# Minibinder design against a Burkholderia Fis family transcriptional regulator

Target, a Fis family transcriptional regulator from Burkholderia sp. 8Y (possibly a single domain): MLLPLPIETASKMSLAIHIALAACRREGSGTAYQFNELLRVLYMTLFLQENGFGALPLELYARAEKNLNGCLSRGKQGDHWFIDAETAAVLEQVLRLHDEQLRRITNRDLTAARERLEGFIKSARVSPLPDEVRLAVLEVQANSRPS

Starting binder, 94 residues: KSLQDYKDEIEELAKNNPDSEEVLETMIEYLEEILDEKVDEIEDEDKKEEVKGLIDALKDVLEFAIDKGDLSQEAKEEYVSLFKMLVDLIKSQI

Computed backbone of the complex, before any changes:
């Protein structure tokens, strides 16, 4: 549990996620499974950051979460599992950090983050992010010019 | 043909060929060859099935890109990067 991730394991995880991003950034190509993998990696990256691996602004995570929840809602209504160019650019930053995390963390670090994700999924919480950060992002969006 | 040869050939083809559709079609052809001729060299059955899944997923993205004409230089570079990562992963399993 204190050993670093095998290079093969990290490489497989990274490749799967980058393929999922490639599919979902193209309208009509992504699947529900691939989209859910992107959501999982967003939260996994956040949890690993909170354990000392990385320093992306929380506002970046909140913007990605908001946009992915919008895409999730459309996908559940039968639209494509599609993310726009702005969201894809944010996710590229997240995936770069996640790739760095995979090269640095141990199996213990990964397991702890997965347990946090499972706990969040089972909870009644809508987000693992602080309400202040989430509300600030939603408020900025509500005040912005549409179009 | 070795796994490294597939990787090197795609790099050269993408660099020298302005016809992005041909590059993507060649990647699909090479993925099919790798699936048929190299993946069985992986001894671990679970790892073999995971690699097959990744090959299929990348083929699906490439086939969709060709069908919809998503053939910009930026898209081509992304697909080539994914192909190279997949080949490197398979090499590590053998």
């Amino acid at each position: 549990m204190l050993l670093p991730l095998p290079i093969e394991t990290a490489s497989k995880m990274s490749l799967a996620i980058h393929i999922a991003l490639a599919a979902c950034r193209r309208e009509g190509s992504g699947t529900a499974y691939q989209f859910n993998e992107l959501l999982r990696v967003l939260y996994m990256t956040l949890f690993l950051q909170e354990n000392g691996f990385g320093a992306l602004p929380l506002e970046l995570y909140a913007r990605a979460e908001k946009n992915l929840n919008g895409c999730l809602s459309r996908g559940k209504q039968g639209d494509h599992w599609f993310i726009d160019a702005e969201t894809a650019a944010v996710l590229e930053q997240v995936l770069r950090l996640h790739d760095e995390q995979l090269r640095r963390i141990t199996n213990r670090d990964l397991t702890a983050a997965r347990e946090r994700l499972e706990g969040f999924i089972k909870s009644a919480r809508v987000s693992p992010l602080p309400d202040e950060v989430r509300l600030a992002v939603l408020e900025v969006q509500a005040n912005s010019r549409p179009s | 043909k070795s796994l490294q040869d597939y990787k090197d050939e795609i790099e050269e083809l993408a660099k020298n060929n302005p016809d992005s559709e041909e590059v993507l079609e060649t990647m699909i052809e090479y993925l099919e060859e790798i699936l048929d001729e190299k993946v069985d060299e992986i001894e671990d059955e679970d790892k073999k099935e995971e690699v097959k899944g990744l090959i299929d997923a990348l083929k699906d993205v490439l086939e969709f890109a060709i069908d919809k004409g998503d053939l910009s230089q930026e898209a081509k570079e992304e697909y080539v990067s994914l192909f190279k990562m997949l080949v490197d992963l398979i090499k590590s399993q053998i």

The site runs along a helical stretch of the target and into the following loop. Target Glu8 and Lys12 lie at one end, the largely nonpolar Leu15, Ala16, His18, Ile19 and Ala23 in the middle, and Arg26 to Ser29 in the loop. The binder faces this surface with helices 3 and 4.

All structures and binding changes here are computed, and none is measured in the lab. Each trial adds swaps to the baseline, the best design so far. Swaps always refer to binder residues.

Trial 1. The Ser2Thr, Glu50Asp, Ala65Gly and Leu89Trp variant is compared with the starting design, and its predicted binding is far better. In helix 4, Leu89 only rests against target Lys12, whereas Trp89 also covers Ser11 and hydrogen bonds to the backbone of Glu8. Asp50 preserves the salt bridge to target Lys12, and positions 2 and 65 make no lasting contact. Tryptophan's broad ring and NH donor are the likeliest source of the gain, though the swap is not tested alone. This variant becomes the baseline.

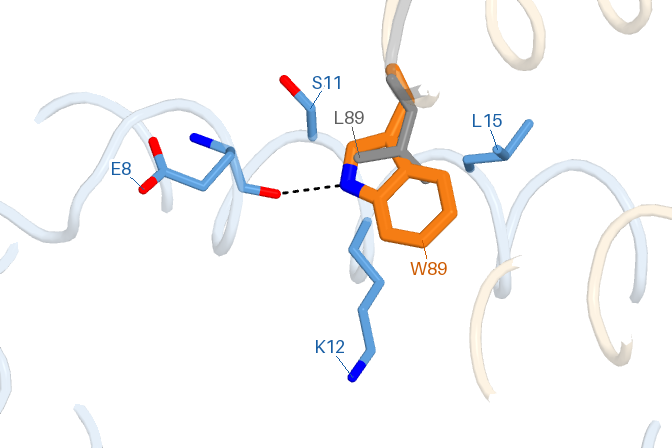
Leu89Trp beside target Glu8, Ser11, Lys12 and Leu15, with the old side chain gray, the new one orange and target residues blue. Throughout, dashed lines are the polar contacts of just the one model drawn; the text follows the consensus of the predictions, so the two can differ.

Trial 2. Upon Tyr79Lys and Val87Ile, the complex is predicted to form much less readily. Tyr79, in helix 4, lies against target Arg26 and hydrogen bonds to it, while Lys79 brings a positive charge close to that arginine. Position 87 is off the interface, so repulsion is the probable cause. The baseline stays.

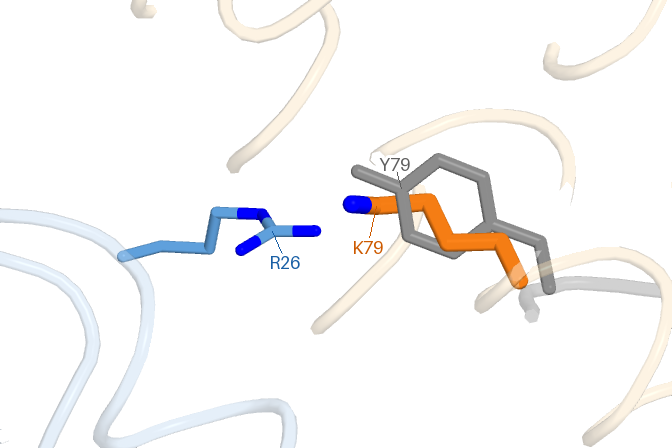
Tyr79Lys beside target Arg26.

Trial 3. The binder bearing Leu54Phe, Ala57Val and Leu86Asn is expected to stick far worse than the baseline, and it has no reliable docked position. In the baseline, Leu54 covers target Leu15 and Ala16, Leu86 meets Leu15, and Ala57 grazes Ile19. Added bulk on helix 3 may crowd this nonpolar patch, or asparagine may be too polar for it. The swaps are dropped.

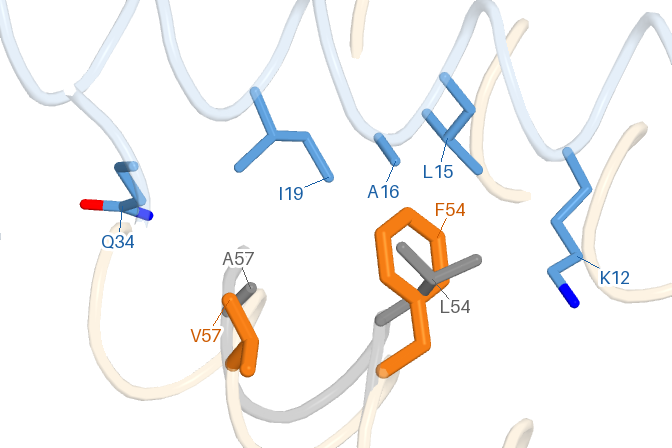
Leu54Phe and Ala57Val overlaid on the baseline pose, near target Lys12, Leu15, Ala16, Ile19 and Gln34.

Trial 4. The Phe64Tyr, Glu78Val and Trp89Asp variant is judged far worse in predicted binding, and its placement is uncertain. Phe64 of helix 3 normally lies along the target loop, and Glu78 of helix 4 forms salt bridges with target Arg25 and Arg26. Valine cannot make those bridges, while Asp89 replaces a large ring with a negative charge near target Glu8. Either could outweigh the hydroxyl added at 64. The baseline is kept.

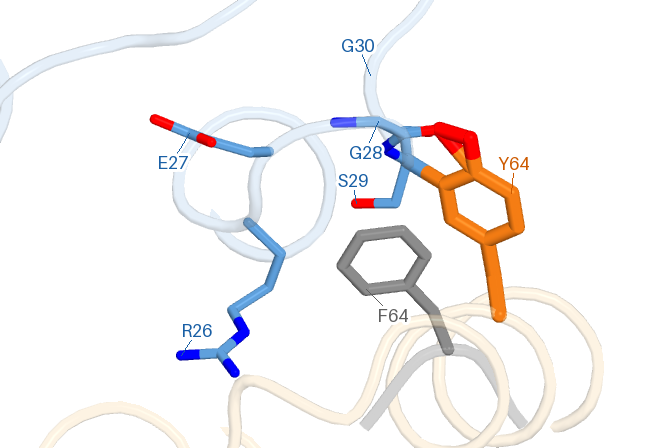
Phe64Tyr beside target Arg26, Glu27, Gly28, Ser29 and Gly30.

Trial 5. With Leu58Phe, Glu78Gln and Met85Phe, the modelled complex forms much less readily and has no dependable arrangement. Glutamine keeps the size of Glu78 but lacks the charge that suits the target arginines. The new rings may also fit poorly where Leu58 skims target Ile19 and Met85 rests on Leu15. These effects cannot be separated, and nothing is carried forward.

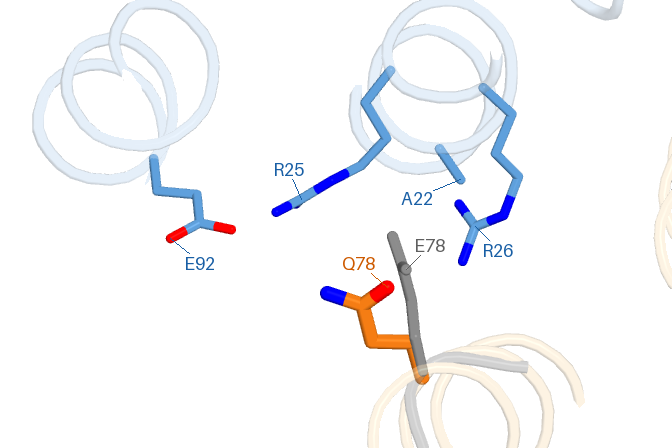
Glu78Gln overlaid on the baseline pose, near target Ala22, Arg25, Arg26 and Glu92.

Trial 6. The binder carrying Lys15Glu, Glu29Lys, Phe64Ala and Met85Arg is predicted to stick worse than the baseline. Of the target loop from Arg26 to Ser29 that Phe64 covers, Ala64 reaches only Ser29. Arg85 stays on target Leu15 and adds a hydrogen bond to Ser14. The charge reversals, in helices 1 and 2, are away from the target. The contacts do not single out a cause, and the baseline stands.

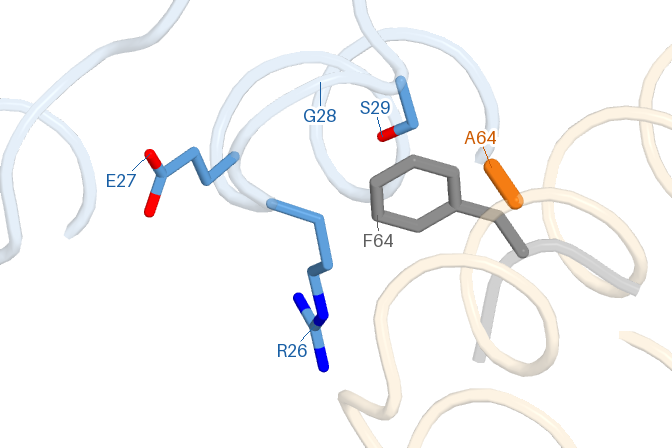
Phe64Ala beside target Arg26, Glu27, Gly28 and Ser29.

Trial 7. The Leu58Arg, Val61Phe, Leu82Tyr and Leu86Phe variant has far worse predicted binding and no trustworthy pose. In the baseline, Val61 sits on target Ala23, Leu82 on His18 and Ile19, and Leu86 on Leu15. Aromatic rings probably overfill this close-fitting center, and Arg58 puts a charge near target Ile19. The variant is discarded.

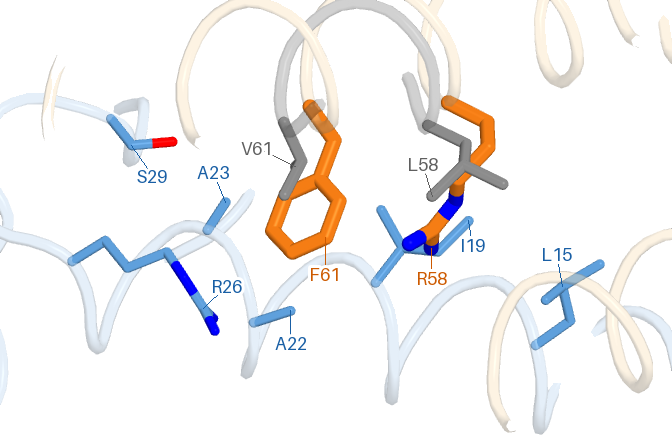
Val61Phe and Leu58Arg overlaid on the baseline pose, near target Leu15, Ile19, Ala22, Ala23, Arg26 and Ser29.

Trial 8. Upon Asp50Ser, Val61Arg, Phe64Asn and Leu82Met, the complex is expected to form far less readily, and its geometry is unresolved. Serine cannot keep the salt bridge to target Lys12, and Arg61 brings a long, positive side chain to the spot on target Ala23, near Arg26. Both are plausible causes, which obscures the effects of Asn64 and the milder Met82. The baseline is unchanged.

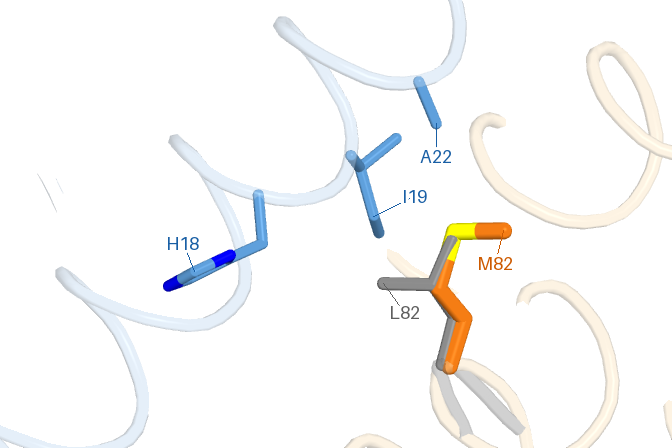
Leu82Met overlaid on the baseline pose, near target His18, Ile19 and Ala22.

Trial 9. The binder bearing Phe64Ala and Tyr79Leu is predicted to stick better than the baseline. Ala64 only brushes target Ser29, and Leu79 lies against target Arg26 without tyrosine's hydrogen bond. Meanwhile Val61 gains contact with target Ala22 and Arg26, and Glu78 leaves Ala22. Removing the rings may let helix 3 settle closer. Evidently neither ring is essential, so Phe64Ala alone is unlikely to explain trial 6. Both swaps enter the baseline.

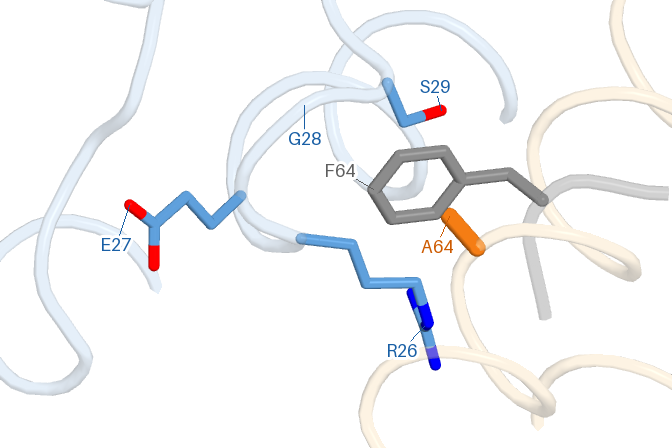
Phe64Ala with target loop residues Arg26, Glu27, Gly28 and Ser29.

Trial 10. The Ala64Pro and Ala75Ile variant is judged worse in predicted binding. Pro64 skims more of the target loop than alanine does, and Ile75, in helix 4, grazes target Arg25 as well as Arg26. Glu74 gains a salt bridge to target Arg25 and the Val61 backbone hydrogen bonds to Arg26, but Asp70 and Glu78 lose their bridges to Arg26. Proline's strain on helix 3 or isoleucine's bulk may disturb that charge pairing. Neither swap is kept.

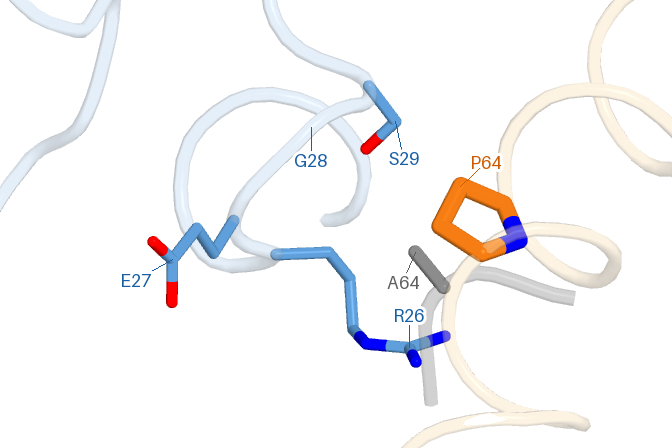
Ala64Pro beside target Arg26, Glu27, Gly28 and Ser29.

Trial 11. With Leu35Tyr, Ala57Gln and Ala75Ser, the complex is predicted to form more readily. Ala57 is only just in contact with target Ile19 and Gln34, whereas Gln57 hydrogen bonds to Gln34. Ser75 likewise turns a glancing contact with target Arg26 into a hydrogen bond. Tyr35, in helix 2, stays off the interface. The gain probably comes from supplying partners for polar target groups, though the share of each swap is unknown. This is the new baseline.

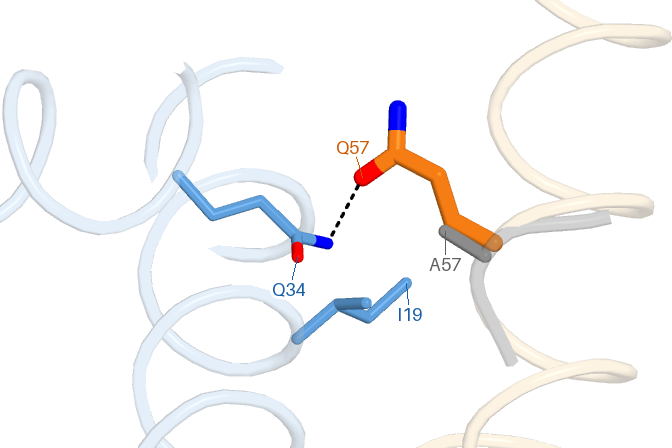
Ala57Gln beside target Ile19 and Gln34.

Trial 12. The binder carrying Asp50Met and Leu79Ile is expected to stick worse than the baseline. Met50, in helix 3, still touches target Lys12 but cannot form a salt bridge. Ile79 keeps the contact with target Arg26, while Trp89 loses one it has by now made with target Leu15. The missing charge pair is the simplest explanation, although isoleucine's branching may contribute. The baseline stays.

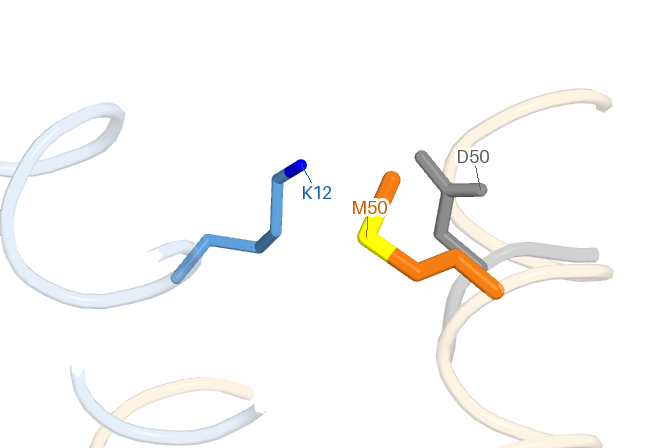
Asp50Met beside target Lys12.

Trial 13. The Met85Arg and Gln93Leu variant is judged about equal to the baseline in predicted binding. Arg85 exchanges methionine's packing on target Leu15 for a hydrogen bond to Ser14, apparently an even trade. Position 93 only grazes target Glu8 either way. This tolerance suggests that trial 6 suffers from its distant charge reversals or from the combination of swaps. The baseline is retained.

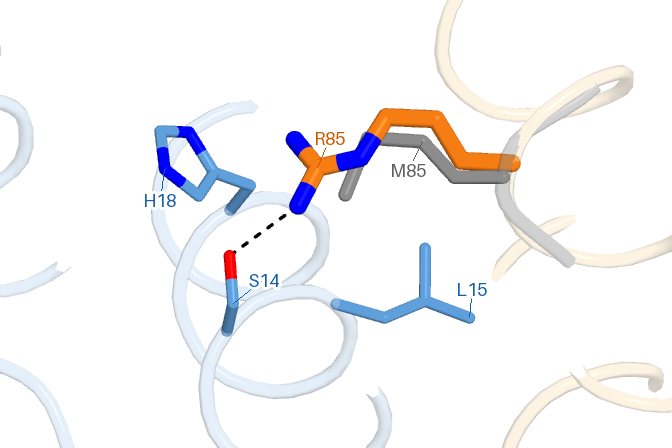
Met85Arg beside target Ser14, Leu15 and His18.

Trial 14. Upon Ala64Arg, Asp70Glu, Glu78Met and Leu79Ile, the modelled complex forms much less readily, with no clear docking mode. All these positions surround the target's arginine-bearing end. Met78 removes the charge that pairs with target Arg25 and Arg26, Arg64 adds a positive one nearby, and Glu70 lengthens the binder loop's salt-bridge partner for Arg26. Poorer charge matching is a reasonable inference. The swaps are dropped.

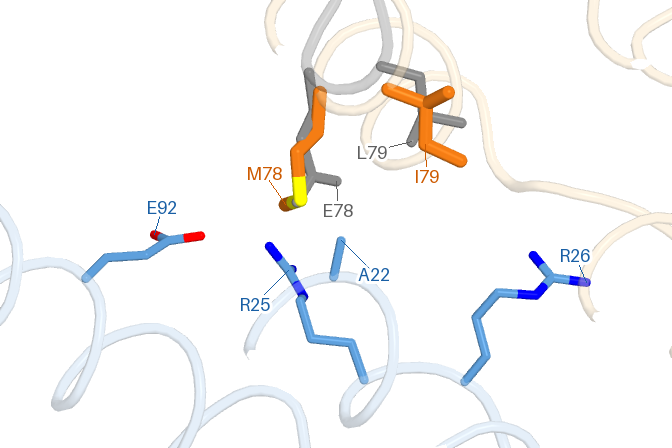
Glu78Met and Leu79Ile near target Ala22, Arg25, Arg26 and Glu92.

Trial 15. The binder bearing Gln57Met and Ala64Tyr is predicted to stick worse than the baseline. Met57 rests on target Ile19 but gives up the hydrogen bond to Gln34. Tyr64 covers the target loop and hydrogen bonds to the backbone of Glu27. Elsewhere, Glu78 regains target Ala22 and Trp89 loses Leu15. The extra loop contact does not pay off, perhaps because the ring shifts the binder or the Gln34 bond matters more. The baseline stands.

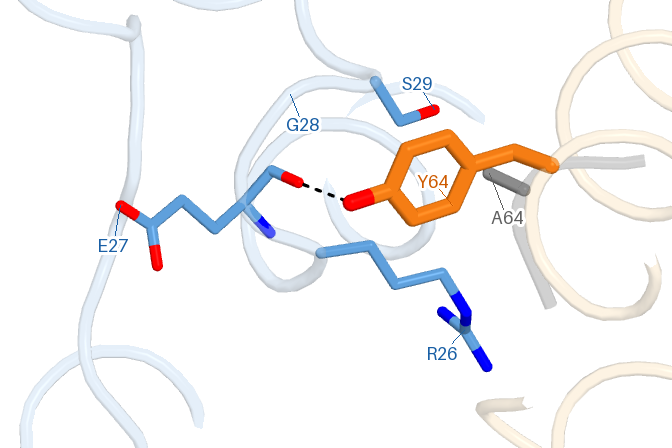
Ala64Tyr beside target Arg26, Glu27, Gly28 and Ser29.

Trial 16. The Lys68Val, Leu79Trp and Leu82Trp variant has far worse predicted binding and cannot be placed reliably. Lys68 makes only slight contact with target Glu27. The leucines fit against target Arg26 and against His18 and Ile19, where tryptophans probably need more room than there is. Nothing is carried forward.

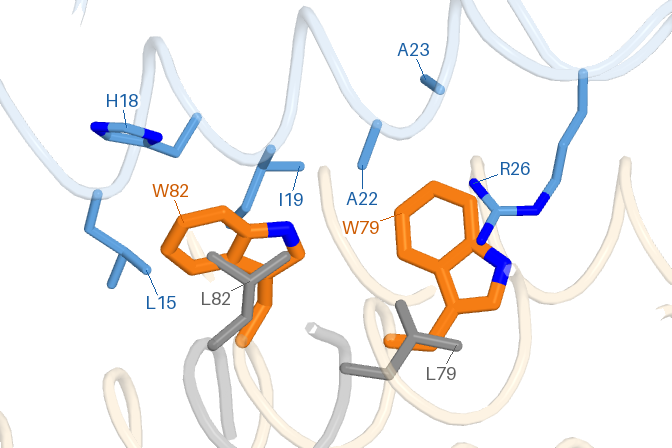
Leu82Trp and Leu79Trp near target Leu15, His18, Ile19, Ala22, Ala23 and Arg26.

Trial 17. With Glu12Asn and Gly53Phe, the complex is expected to form about as readily as before. Binder position 12 is away from the target. Phe53, in helix 3, reaches target Tyr33 where glycine makes no contact, and the contacts do not explain why this brings no gain. The baseline is unchanged.

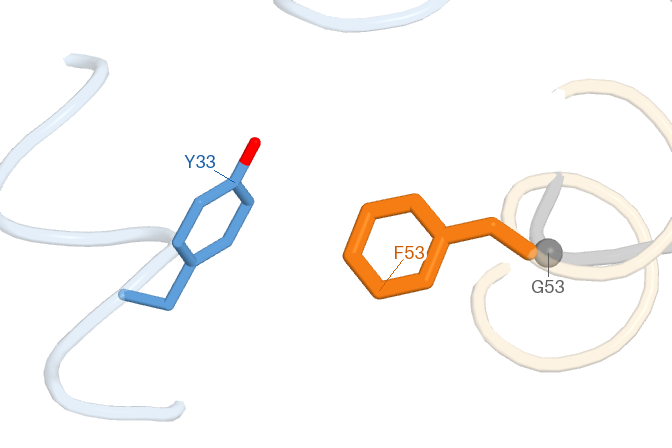
Gly53Phe beside target Tyr33.

Trial 18. The binder carrying Asp50Thr, Asp60Gln, Lys68Arg and Glu78Tyr is predicted to stick far worse than the baseline, and its pose is uncertain. Thr50 and Tyr78 remove the acids that pair with target Lys12, Arg25 and Arg26. Asp60 and Lys68 merely brush the target loop, so losing salt bridges at both ends of the site is the likelier cause. The swaps are rejected.

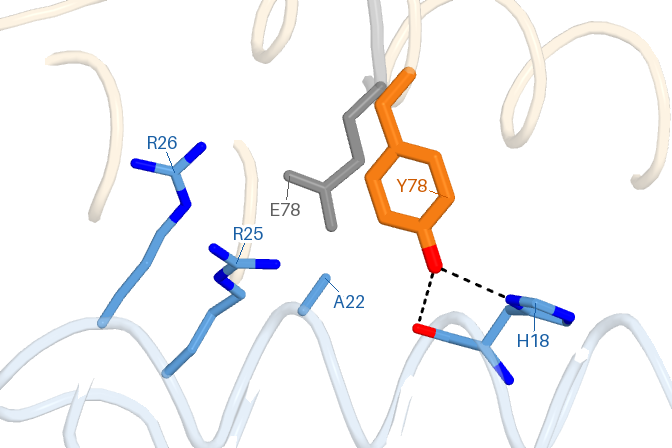
Glu78Tyr beside target His18, Ala22, Arg25 and Arg26.

The best design overall comes from trial 11 and includes the swaps of trials 1 and 9. Its predicted binding is far better than the starting design's, and its interface is modelled with confidence.

Final sequence: KTLQDYKDEIEELAKNNPDSEEVLETMIEYLEEIYDEKVDEIEDEDKKEDVKGLIDQLKDVLEAGIDKGDLSQESKEELVSLFKMLVDWIKSQI

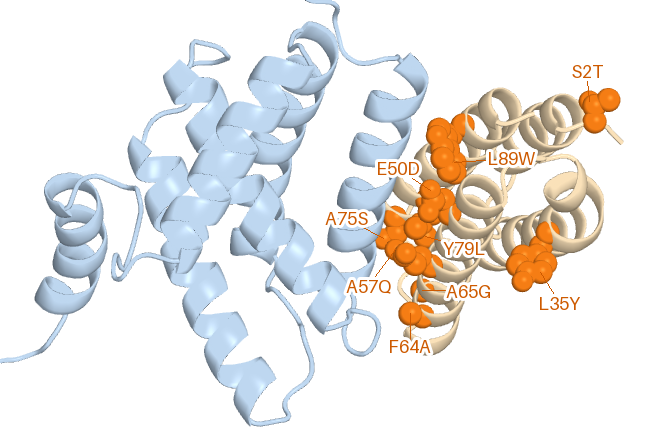
The whole final complex, with the target pale blue, the binder pale orange and side chains that differ from the start as orange spheres.

The predictions favor a snug, aliphatic center: binder Leu54, Val61, Leu82 and Leu86 over the target stretch from Leu15 to Ala23, with nearby position 85 accepting methionine or arginine. Around this center they favor acids facing the target's positive charges, with Asp50 at Lys12, Asp70 at Arg26, and Glu78 at Arg25 and Arg26. The best design also has uncharged Leu79 and small, polar Ser75 against target Arg26, Gln57 bonding to target Gln34, a small residue at 64, and Trp89 spanning target Glu8 to Leu15.

The predictions disfavor removing the acids at 50 and 78, placing positive charge near target Arg26, putting proline in helix 3, and adding aromatic or strongly polar side chains to the center. Every trial combines swaps, so these preferences are inferred from patterns across variants.